The surface that this nanobody covers on its target, a VRR-NUC domain, lies near the N-terminus of the sequence shown: one face of a helix and the short stretch that follows it. It mixes exposed leucine and methionine side chains with polar and charged ones. All structures and binding outcomes described here are computed, and none has been measured.

Target sequence: MLEKYEKDFDENEFMLSFMERKQISTKKQALAELRKLIKKEGYYQTKIKEALKKRYPDAFVAKISQGAYSQAGIPDVMFIKDGHYFGFEVKRPVVGIRSKLQEETARMIQAAGGTAAFVCWPEEAIREVEEYEKSQR

Starting nanobody: EVQLVESGGGLVQPGGSLTLSCAASGFTFSAHTMAWYRQAPGKKRELVAAILPGGGIYYMDSVKGRFTISRDNAKNSVYLQMNSLRAEDTAVYYCARLQIPPVLTISWGQGTLVTVSS

Predicted starting complex, target first:
């Protein structure tokens, strides 16, 4: 479920279709069921990392693992191309939640001159890189 | 064949109330999800509320607690009670029949204008 990017994906229409098919009465209950069915964050992180490596073979790409002593809120995927840092915070589609700490960290990265973005899909991450490069022309 | 006729739009002051009605024909009304969408000038059409055949209800966040969707299967009608209206609720409101599954197909009414202004 939600394993492949859809350009014209409408979250509301997806939710209504799911609620009708499963005979679920509320959005809250529907989200609880979807959290069981949608792939875990690591699935999307791996897809994004692999796509960035394939598309930009000369760039640096790494998944960031955070331990108990790491700075919290660091984006899951580090991407460096032509000296510019991109931090991609990876979220599960539909059910992913942005924490205040992640949003604060994103603002700090932006203030320092890097790019920070919340993404679910390889296509979104690539779009962020393409939009940055377009702005440098 | 499918016909959806909205009524009840008009001019109302902020904080006021309005009831939209939609008379449906040409399909088995009780078997379909019915919805209200709206489109403000220069904006995309957006889902406001939906009511499923089994009684499930969906609201967009900005209208939750102010708007109430209901249906009367005996009259083939769906309603939107709009309370505590705000200027940002100004839009053309569309009745819609949603055909789900296997692929979402939407049948639209002609729309009714709601203007919230002093």
């Amino acid at each position: 479920m939600l394993e492949k990017y859809e350009k014209d994906f409408d979250e509301n229409e997806f939710m209504l279709s799911f609620m009708e098919r499963k005979q679920i009465s509320t959005k809250k209950q529907a989200l609880a069921e979807l959290r069981k069915l949608i792939k875990k964050e690591g699935y999307y992180q791996t897809k994004i990392k692999e796509a960035l490596k394939k598309r930009y073979p000369d760039a640096f790409v790494a998944k960031i693992s955070q331990g108990a002593y790491s700075q919290a809120g660091i984006p899951d995927v580090m991407f460096i191309k032509d000296g510019h840092y991109f931090g991609f915070e990876v979220k599960r589609p539909v059910v992913g939640i942005r924490s205040k700490l992640q949003e604060e960290t994103a603002r700090m990265i932006q203030a320092a001159g890097g790019t920070a973005a919340f993404v679910c899909w390889p296509e979104e991450a690539i779009r962020e890189v393409e939009e940055y490069e377009k702005s440098q022309r | 064949e499918v016909q959806l006729v909205e009524s009840g739009g008009g001019l109302v002051q902020p904080g006021g109330s309005l009831t939209l009605s939609c008379a449906a024909s040409g399909f088995t009304f009780s078997a379909h999800t019915m919805a209200w969408y709206r489109q403000a000038p220069g904006k995309k059409r957006e889902l406001v509320a939906a009511i499923l055949p089994g009684g499930g209800i969906y609201y967009m966040d900005s209208v939750k607690g102010r708007f109430t969707i209901s249906r009367d299967n005996a009259k083939n009608s769906v309603y939107l009670q709009m309370n505590s209206l705000r200027a940002e609720d100004t839009a053309v409101y569309y009745c819609a029949r949603l055909q789900i599954p296997p692929v979402l197909t939407i049948s639209w009414g002609q729309g009714t204008l709601v203007t919230v202004s002093s």

Numbering runs sequentially along each chain and follows no antibody scheme. In the starting model, binder T33 in CDR1 hydrogen bonds to target E20. From CDR2, A50 rests on target L16, L52 lies against target M19 and E20, I57 pairs its backbone with that of target S25, and Y58 meets target N12, L16 and K27. Framework L47 covers target N12 and L16. In CDR3, I100 touches target L16 and S17, and L104 touches target E13. Each step makes its replacements in the best design so far, called the incumbent, and is judged against it.

Step 1 is T33Y+I100N, in CDR1 and CDR3. Against the target, this variant is predicted to perform worse than the starting design. It has no reliable placement, so its new contacts are unknown. A bulky ring replaces the threonine that bonds to target E20, and a polar amide replaces the isoleucine lying on target L16 and S17. Either could be responsible, and neither is kept.

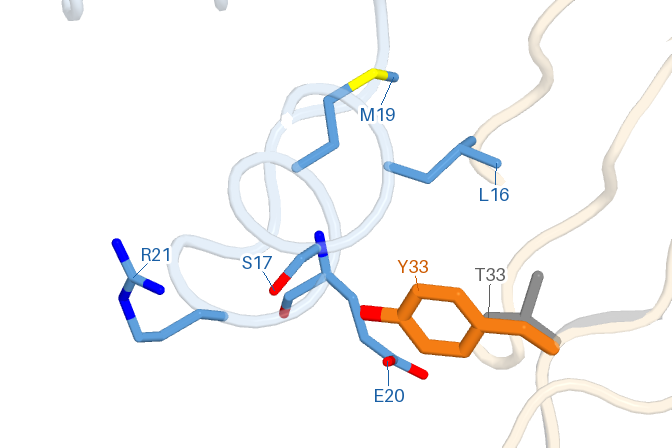
T33Y is laid onto the earlier design's pose near target L16, S17, M19, E20 and R21, with the old side chain gray, the new one orange and target residues blue. Only one of the repeated predictions is pictured each time, with dashes for its possible hydrogen bonds; some don't hold up in repeat predictions, and the text doesn't count them.

Step 2 is L98I+P101G, both in CDR3. When the pair is modeled, the complex is stabilized. Binder residue 98 only grazes target L16 before and after, and glycine gives up the proline's faint contact with target E20. The gains lie elsewhere: binder Y37 hydrogen bonds to target E13, and binder T33 and L52 settle onto target L16 as Y58 leaves it. A more flexible CDR3 may let the interface seat differently, though the two replacements cannot be credited separately. This variant becomes the incumbent.

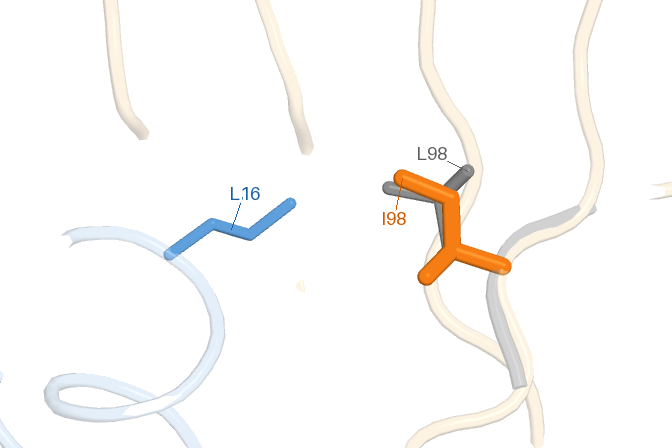
L98I is shown beside target L16.

Step 3 is L52I, in CDR2. The predicted complex is likely tighter than with the incumbent. Leucine touches target L16, M19 and E20, whereas isoleucine retains only E20, so side-chain packing does not explain the result. However, the backbone of neighboring binder P53 gains a hydrogen bond to target Q23, which suggests that the beta-branched residue favors a useful loop shape. L52I is carried forward.

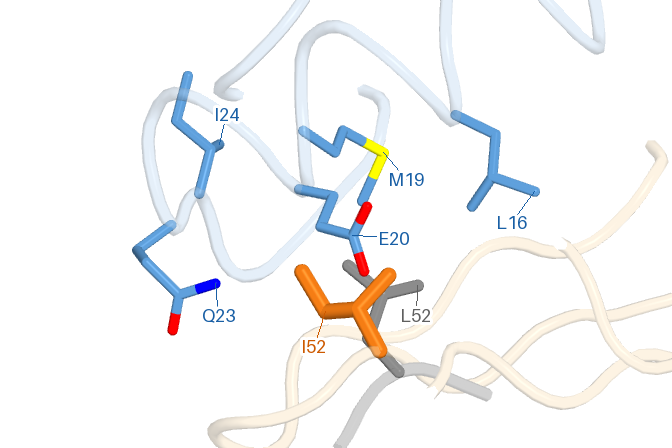
L52I is shown with target L16, M19, E20, Q23 and I24.

Step 4 is T33N+I57L, in CDR1 and CDR2. The prediction flags a possible large loss of affinity, and no dependable binding geometry emerges. In the incumbent, T33 rests on target L16 and bonds to target E20. Asparagine can also donate a hydrogen bond, but it has a different reach and lacks threonine's methyl group. Leucine could in principle keep the backbone bond between I57 and target S25, although it favors an extended backbone less than isoleucine does. The blame cannot be divided, and both are dropped.

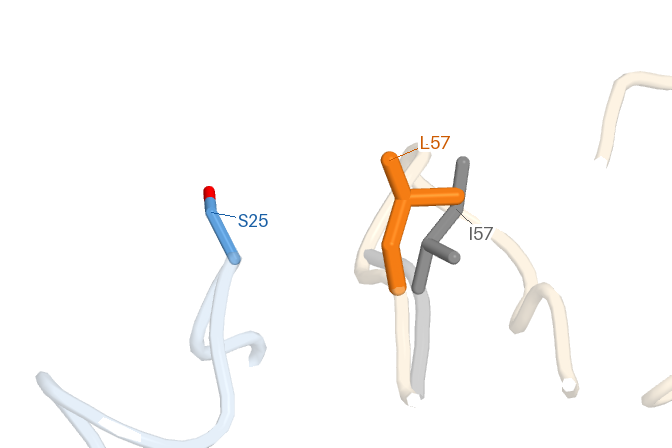
I57L is shown beside target S25.

Step 5 is G54E, in CDR2. The variant is expected to perform worse than the incumbent. Glycine and glutamate alike make only glancing contact with target Q23. Binder I52 gains contact with target L16, but the bond from the P53 backbone to target Q23 disappears. Glycine may permit a turn that a residue with a side chain holds less easily, and G54 stays.

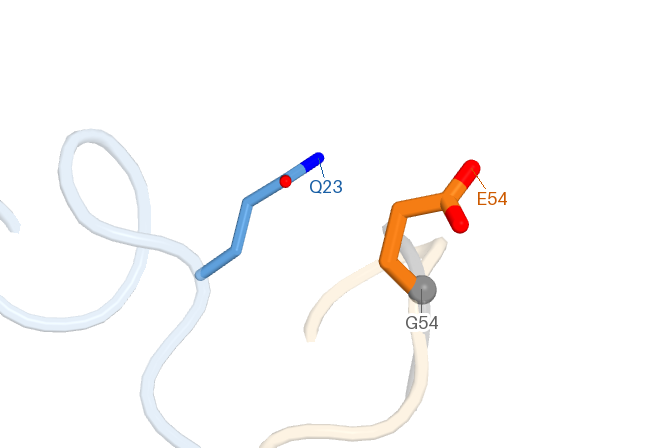
G54E is shown beside target Q23.

Step 6 is Y58S, also in CDR2. In the model, the complex is strongly destabilized. The incumbent's tyrosine hydrogen bonds to target N12 and spreads across target N12, M15, M19 and K27, while serine reaches only M19. Binder T33 also comes off target L16, and Y37 loses its bond to target E13. A hydroxyl alone is apparently no substitute for a ring that covers the methionines and carries its own hydroxyl out to the asparagine. Y58 is retained.

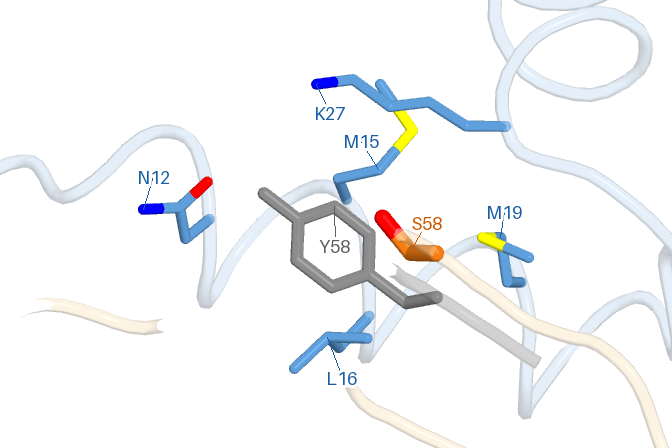
Y58S is shown with target N12, M15, L16, M19 and K27.

Step 7 is G54K+Y58E, both in CDR2. The computed complex is likely far looser than with the incumbent. The binder cannot be positioned with any certainty. Glutamate might seem a partner for target K27, but it removes the aromatic surface and brings a charge toward target M15 and M19. Lysine meanwhile replaces the flexible glycine near target Q23. Earlier steps make both replacements suspect, and the incumbent stands.

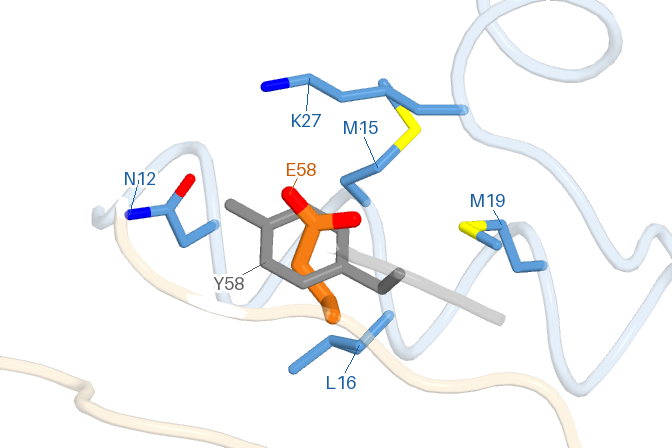
Y58E is shown with target N12, M15, L16, M19 and K27.

Step 8 is T33R, in CDR1. The model flags a possible steep drop in affinity and offers no trustworthy arrangement of the complex. Arginine complements the charge of target E20, but threonine already bonds to that residue while fitting against target L16. The likely difficulty is that so long a side chain has too little room here. The replacement is set aside.

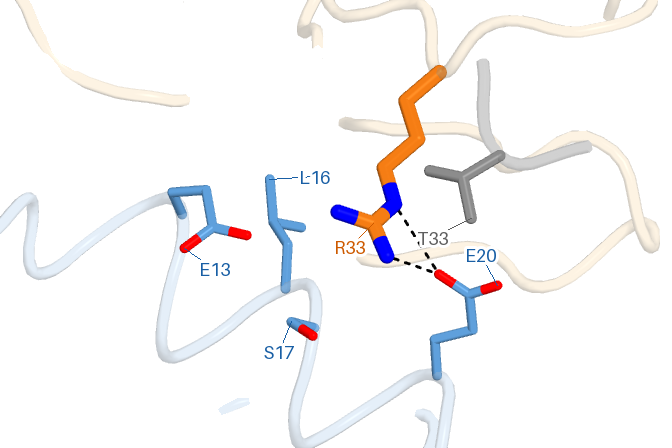
T33R is shown with target E13, L16, S17 and E20.

Step 9 is I52L+G54E, which restores the starting leucine in CDR2 alongside the glutamate of step 5. This variant is predicted to perform far worse than the incumbent. L52 still touches target E20, but E54 finds no lasting partner and the binder shifts on the target. Binder T33 leaves target L16, and P53 loses its backbone bond to target Q23. Steps 3 and 5 show each replacement to be unfavorable alone, so their effects on the loop plausibly add up. I52 and G54 remain.

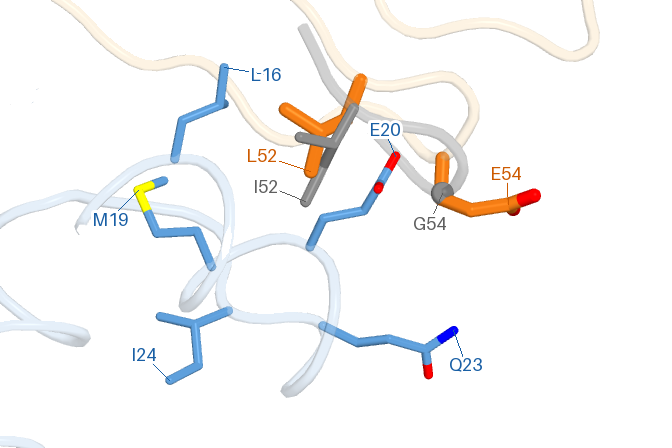
I52L+G54E is shown with target L16, M19, E20, Q23 and I24.

Step 10 is Y59W, in CDR2. When it is modeled, the complex is destabilized. Tyrosine only brushes target K27, whereas the tryptophan residue hydrogen bonds to it through the backbone, and binder Y58 and I100 gain contact with target L16. In exchange, binder T33 loses target L16 and Y37 loses its bond to target E13. Those losses seem to outweigh the gains, so a new hydrogen bond is best judged together with what moves around it. Y59 stays.

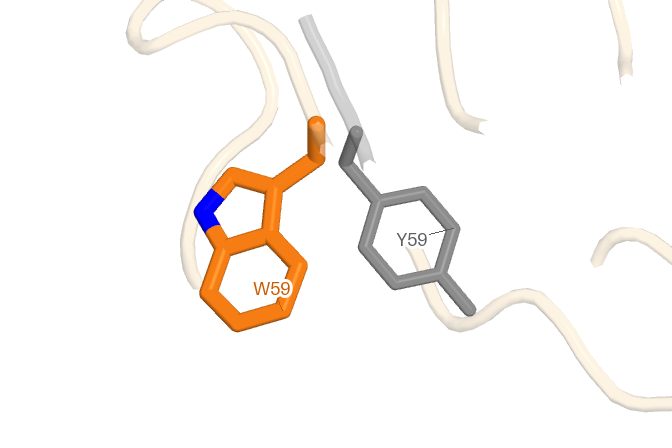
Y59W is shown with no target residue close enough to be drawn.

Step 11 is I52V, in CDR2. The predicted complex is likely much looser than with the incumbent, and its geometry is unresolved. Valine keeps the beta branch but is one carbon shorter than the isoleucine that lies against target E20. Taken with the leucine variants, this suggests that the position needs both isoleucine's branching and its reach. The incumbent is unchanged.

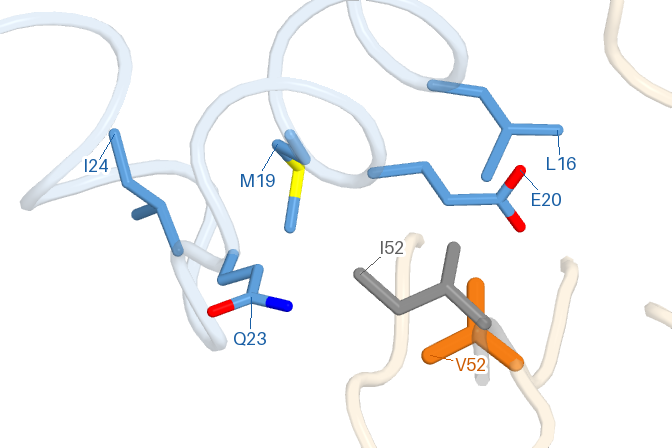
I52V is shown with target L16, M19, E20, Q23 and I24.

Step 12 is Y58E+I98M, in CDR2 and CDR3. The flag here is a possible large loss of predicted affinity. There is no credible bound structure to inspect. Binder I98 has only a marginal contact with target L16 to lose, whereas Y58 has its bond to target N12 and its broad cover of the methionines. Removing the ring is the likelier cause, given step 6, but I98M is not tested alone. Neither is kept.

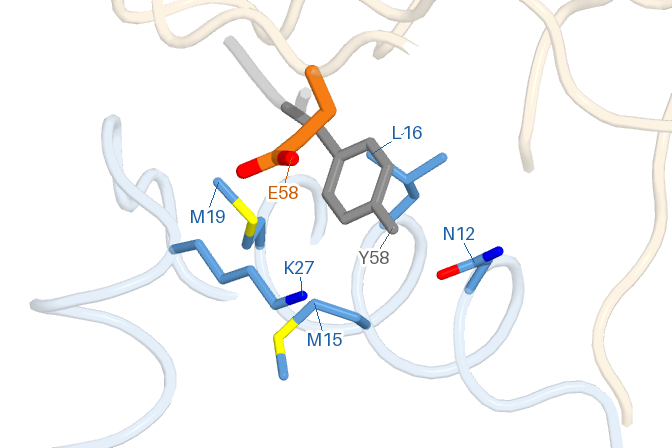
Y58E is shown among target N12, M15, L16, M19 and K27.

Step 13 is I98R, in CDR3. Against the target, the variant is predicted to perform far better than the incumbent. Where isoleucine hardly reaches target L16, arginine lies along it, forms salt bridges with target E13 and E20, and hydrogen bonds to target S17. These residues line one face of the helix, which appears to suit a long aliphatic stem ending in a positive, hydrogen-donating group. Binder Y37 also closes onto target E13, I52 gains target L16, and T33 moves its packing from target L16 to E20. The bond from binder P53 to target Q23 is lost, evidently at an affordable cost. The R98 variant becomes the incumbent.

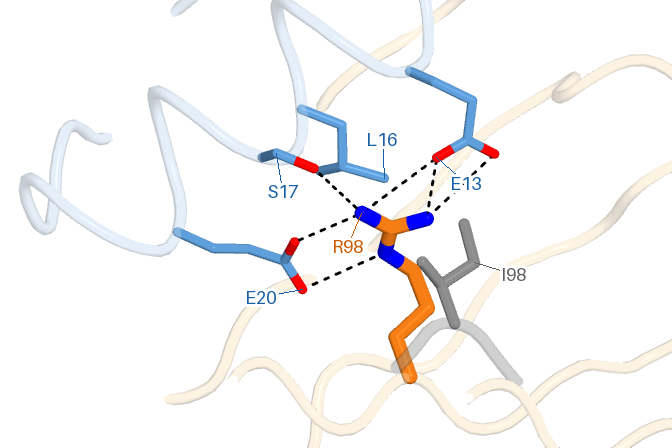
I98R is shown with target E13, L16, S17 and E20.

Step 14 is T33Y, now alone and in the presence of R98. The modeled complex is destabilized. Tyrosine still leans on target E20 but lacks threonine's hydrogen bond to it. Binder I52 also comes away from target L16 and E20, and I57 loses its backbone pairing with target S25, as though the ring were wedging CDR2 off the surface. T33 is retained.

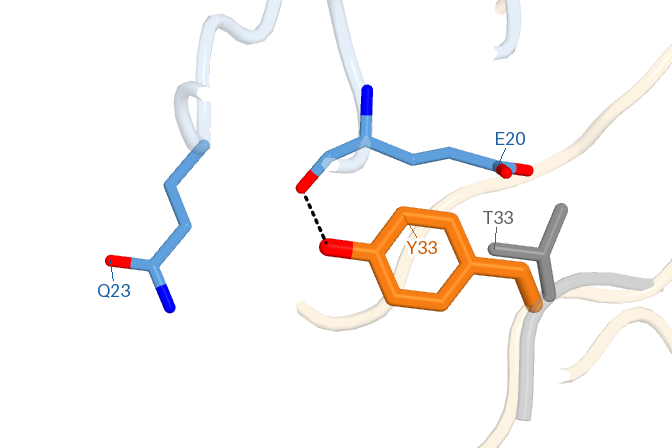
T33Y is shown with target E20 and Q23.

Step 15 is G101R, in CDR3. The computed complex is likely no different in strength from the incumbent's. The glycine backbone hydrogen bonds to target R21, while arginine makes no persistent contact. That bond therefore seems to contribute little, and the added charge finds no partner. G101 stays.

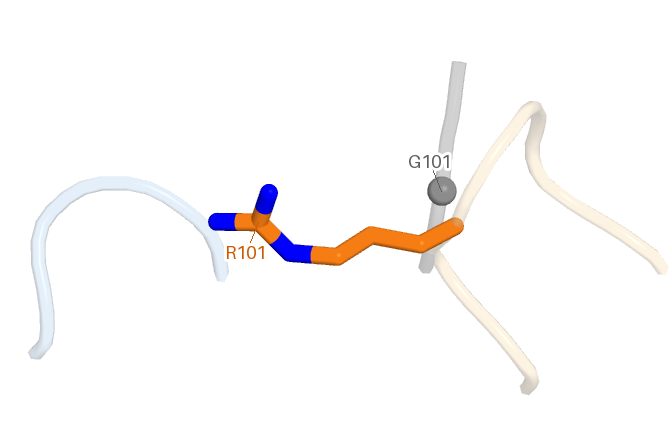
G101R is shown with no target residue near enough to be drawn.

Step 16 is T33R+G101I, in CDR1 and CDR3. The prediction flags a possible loss of affinity. R33 touches target E20 without the hydrogen bond that threonine makes, and no salt bridge takes its place. I101 has no stable contact, although the backbone of binder I100 takes over the bond to target R21. Binder Y37 loses its packing against target E13, I57 its pairing with target S25, and Y58 its contact with target K27. Crowding at position 33 would fit steps 8 and 14, but a share for G101I cannot be excluded. Both are dropped.

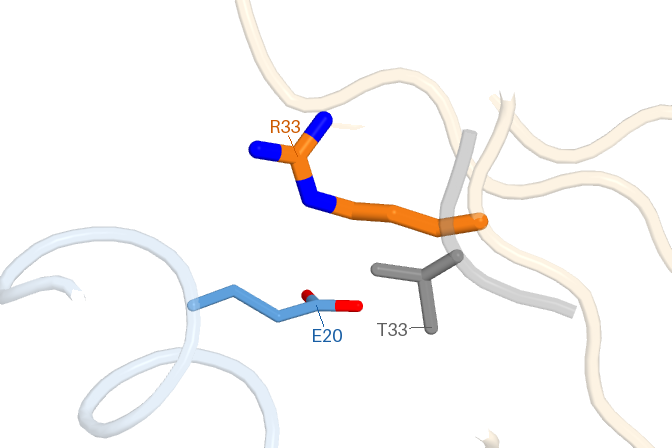
T33R is shown beside target E20.

The best design overall is the incumbent from step 13. It differs from the start by L52I+L98R+P101G, is predicted to bind far better, and has a confidently modeled interface.

Final nanobody: EVQLVESGGGLVQPGGSLTLSCAASGFTFSAHTMAWYRQAPGKKRELVAAIIPGGGIYYMDSVKGRFTISRDNAKNSVYLQMNSLRAEDTAVYYCARRQIGPVLTISWGQGTLVTVSS

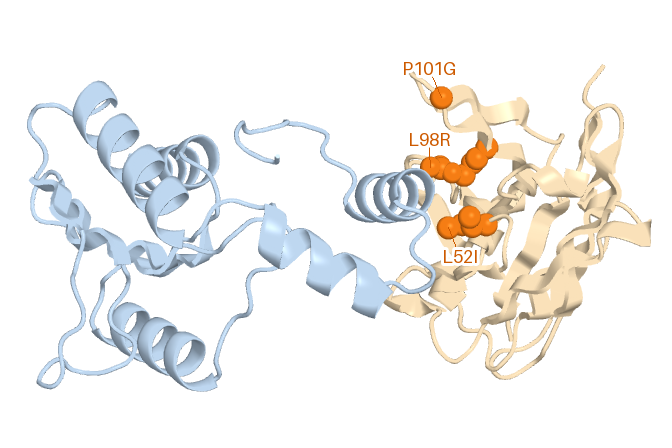
The whole final complex is shown with the target pale blue, the binder pale orange and the side chains that differ from the start as orange spheres.

The predictions favor a binder that answers both the acidic and the hydrophobic parts of this helix. At binder position 98 they favor arginine, which spans target E13 and E20, bonds to S17 and covers L16. Position 58 calls for tyrosine, with its ring over target M15, M19 and K27 and a hydrogen bond to N12. Position 33 calls for a small hydrogen-bond donor to target E20, and threonine outranks every alternative tried. Isoleucine is preferred at 52, where it finally lies against target L16, M19 and E20, and glycine is preferred at 54.

Around this core, the final model has binder Y37 bonded to target E13, L47 and A50 on target L16, the I57 backbone paired with target S25, D61 in a salt bridge with target K27, and I100 against target S17, E20 and R21. None of these binder positions is tested by itself. Position 101 accepts glycine or arginine about equally.

The predictions disfavor bulky residues at binder position 33, leucine or valine at 52, glutamate at 54, loss of the ring at 58 and tryptophan at 59. Positive charge is not rewarded everywhere: among the positions tried, it helps only at 98, where the side chain can lie along the helix and reach its glutamates.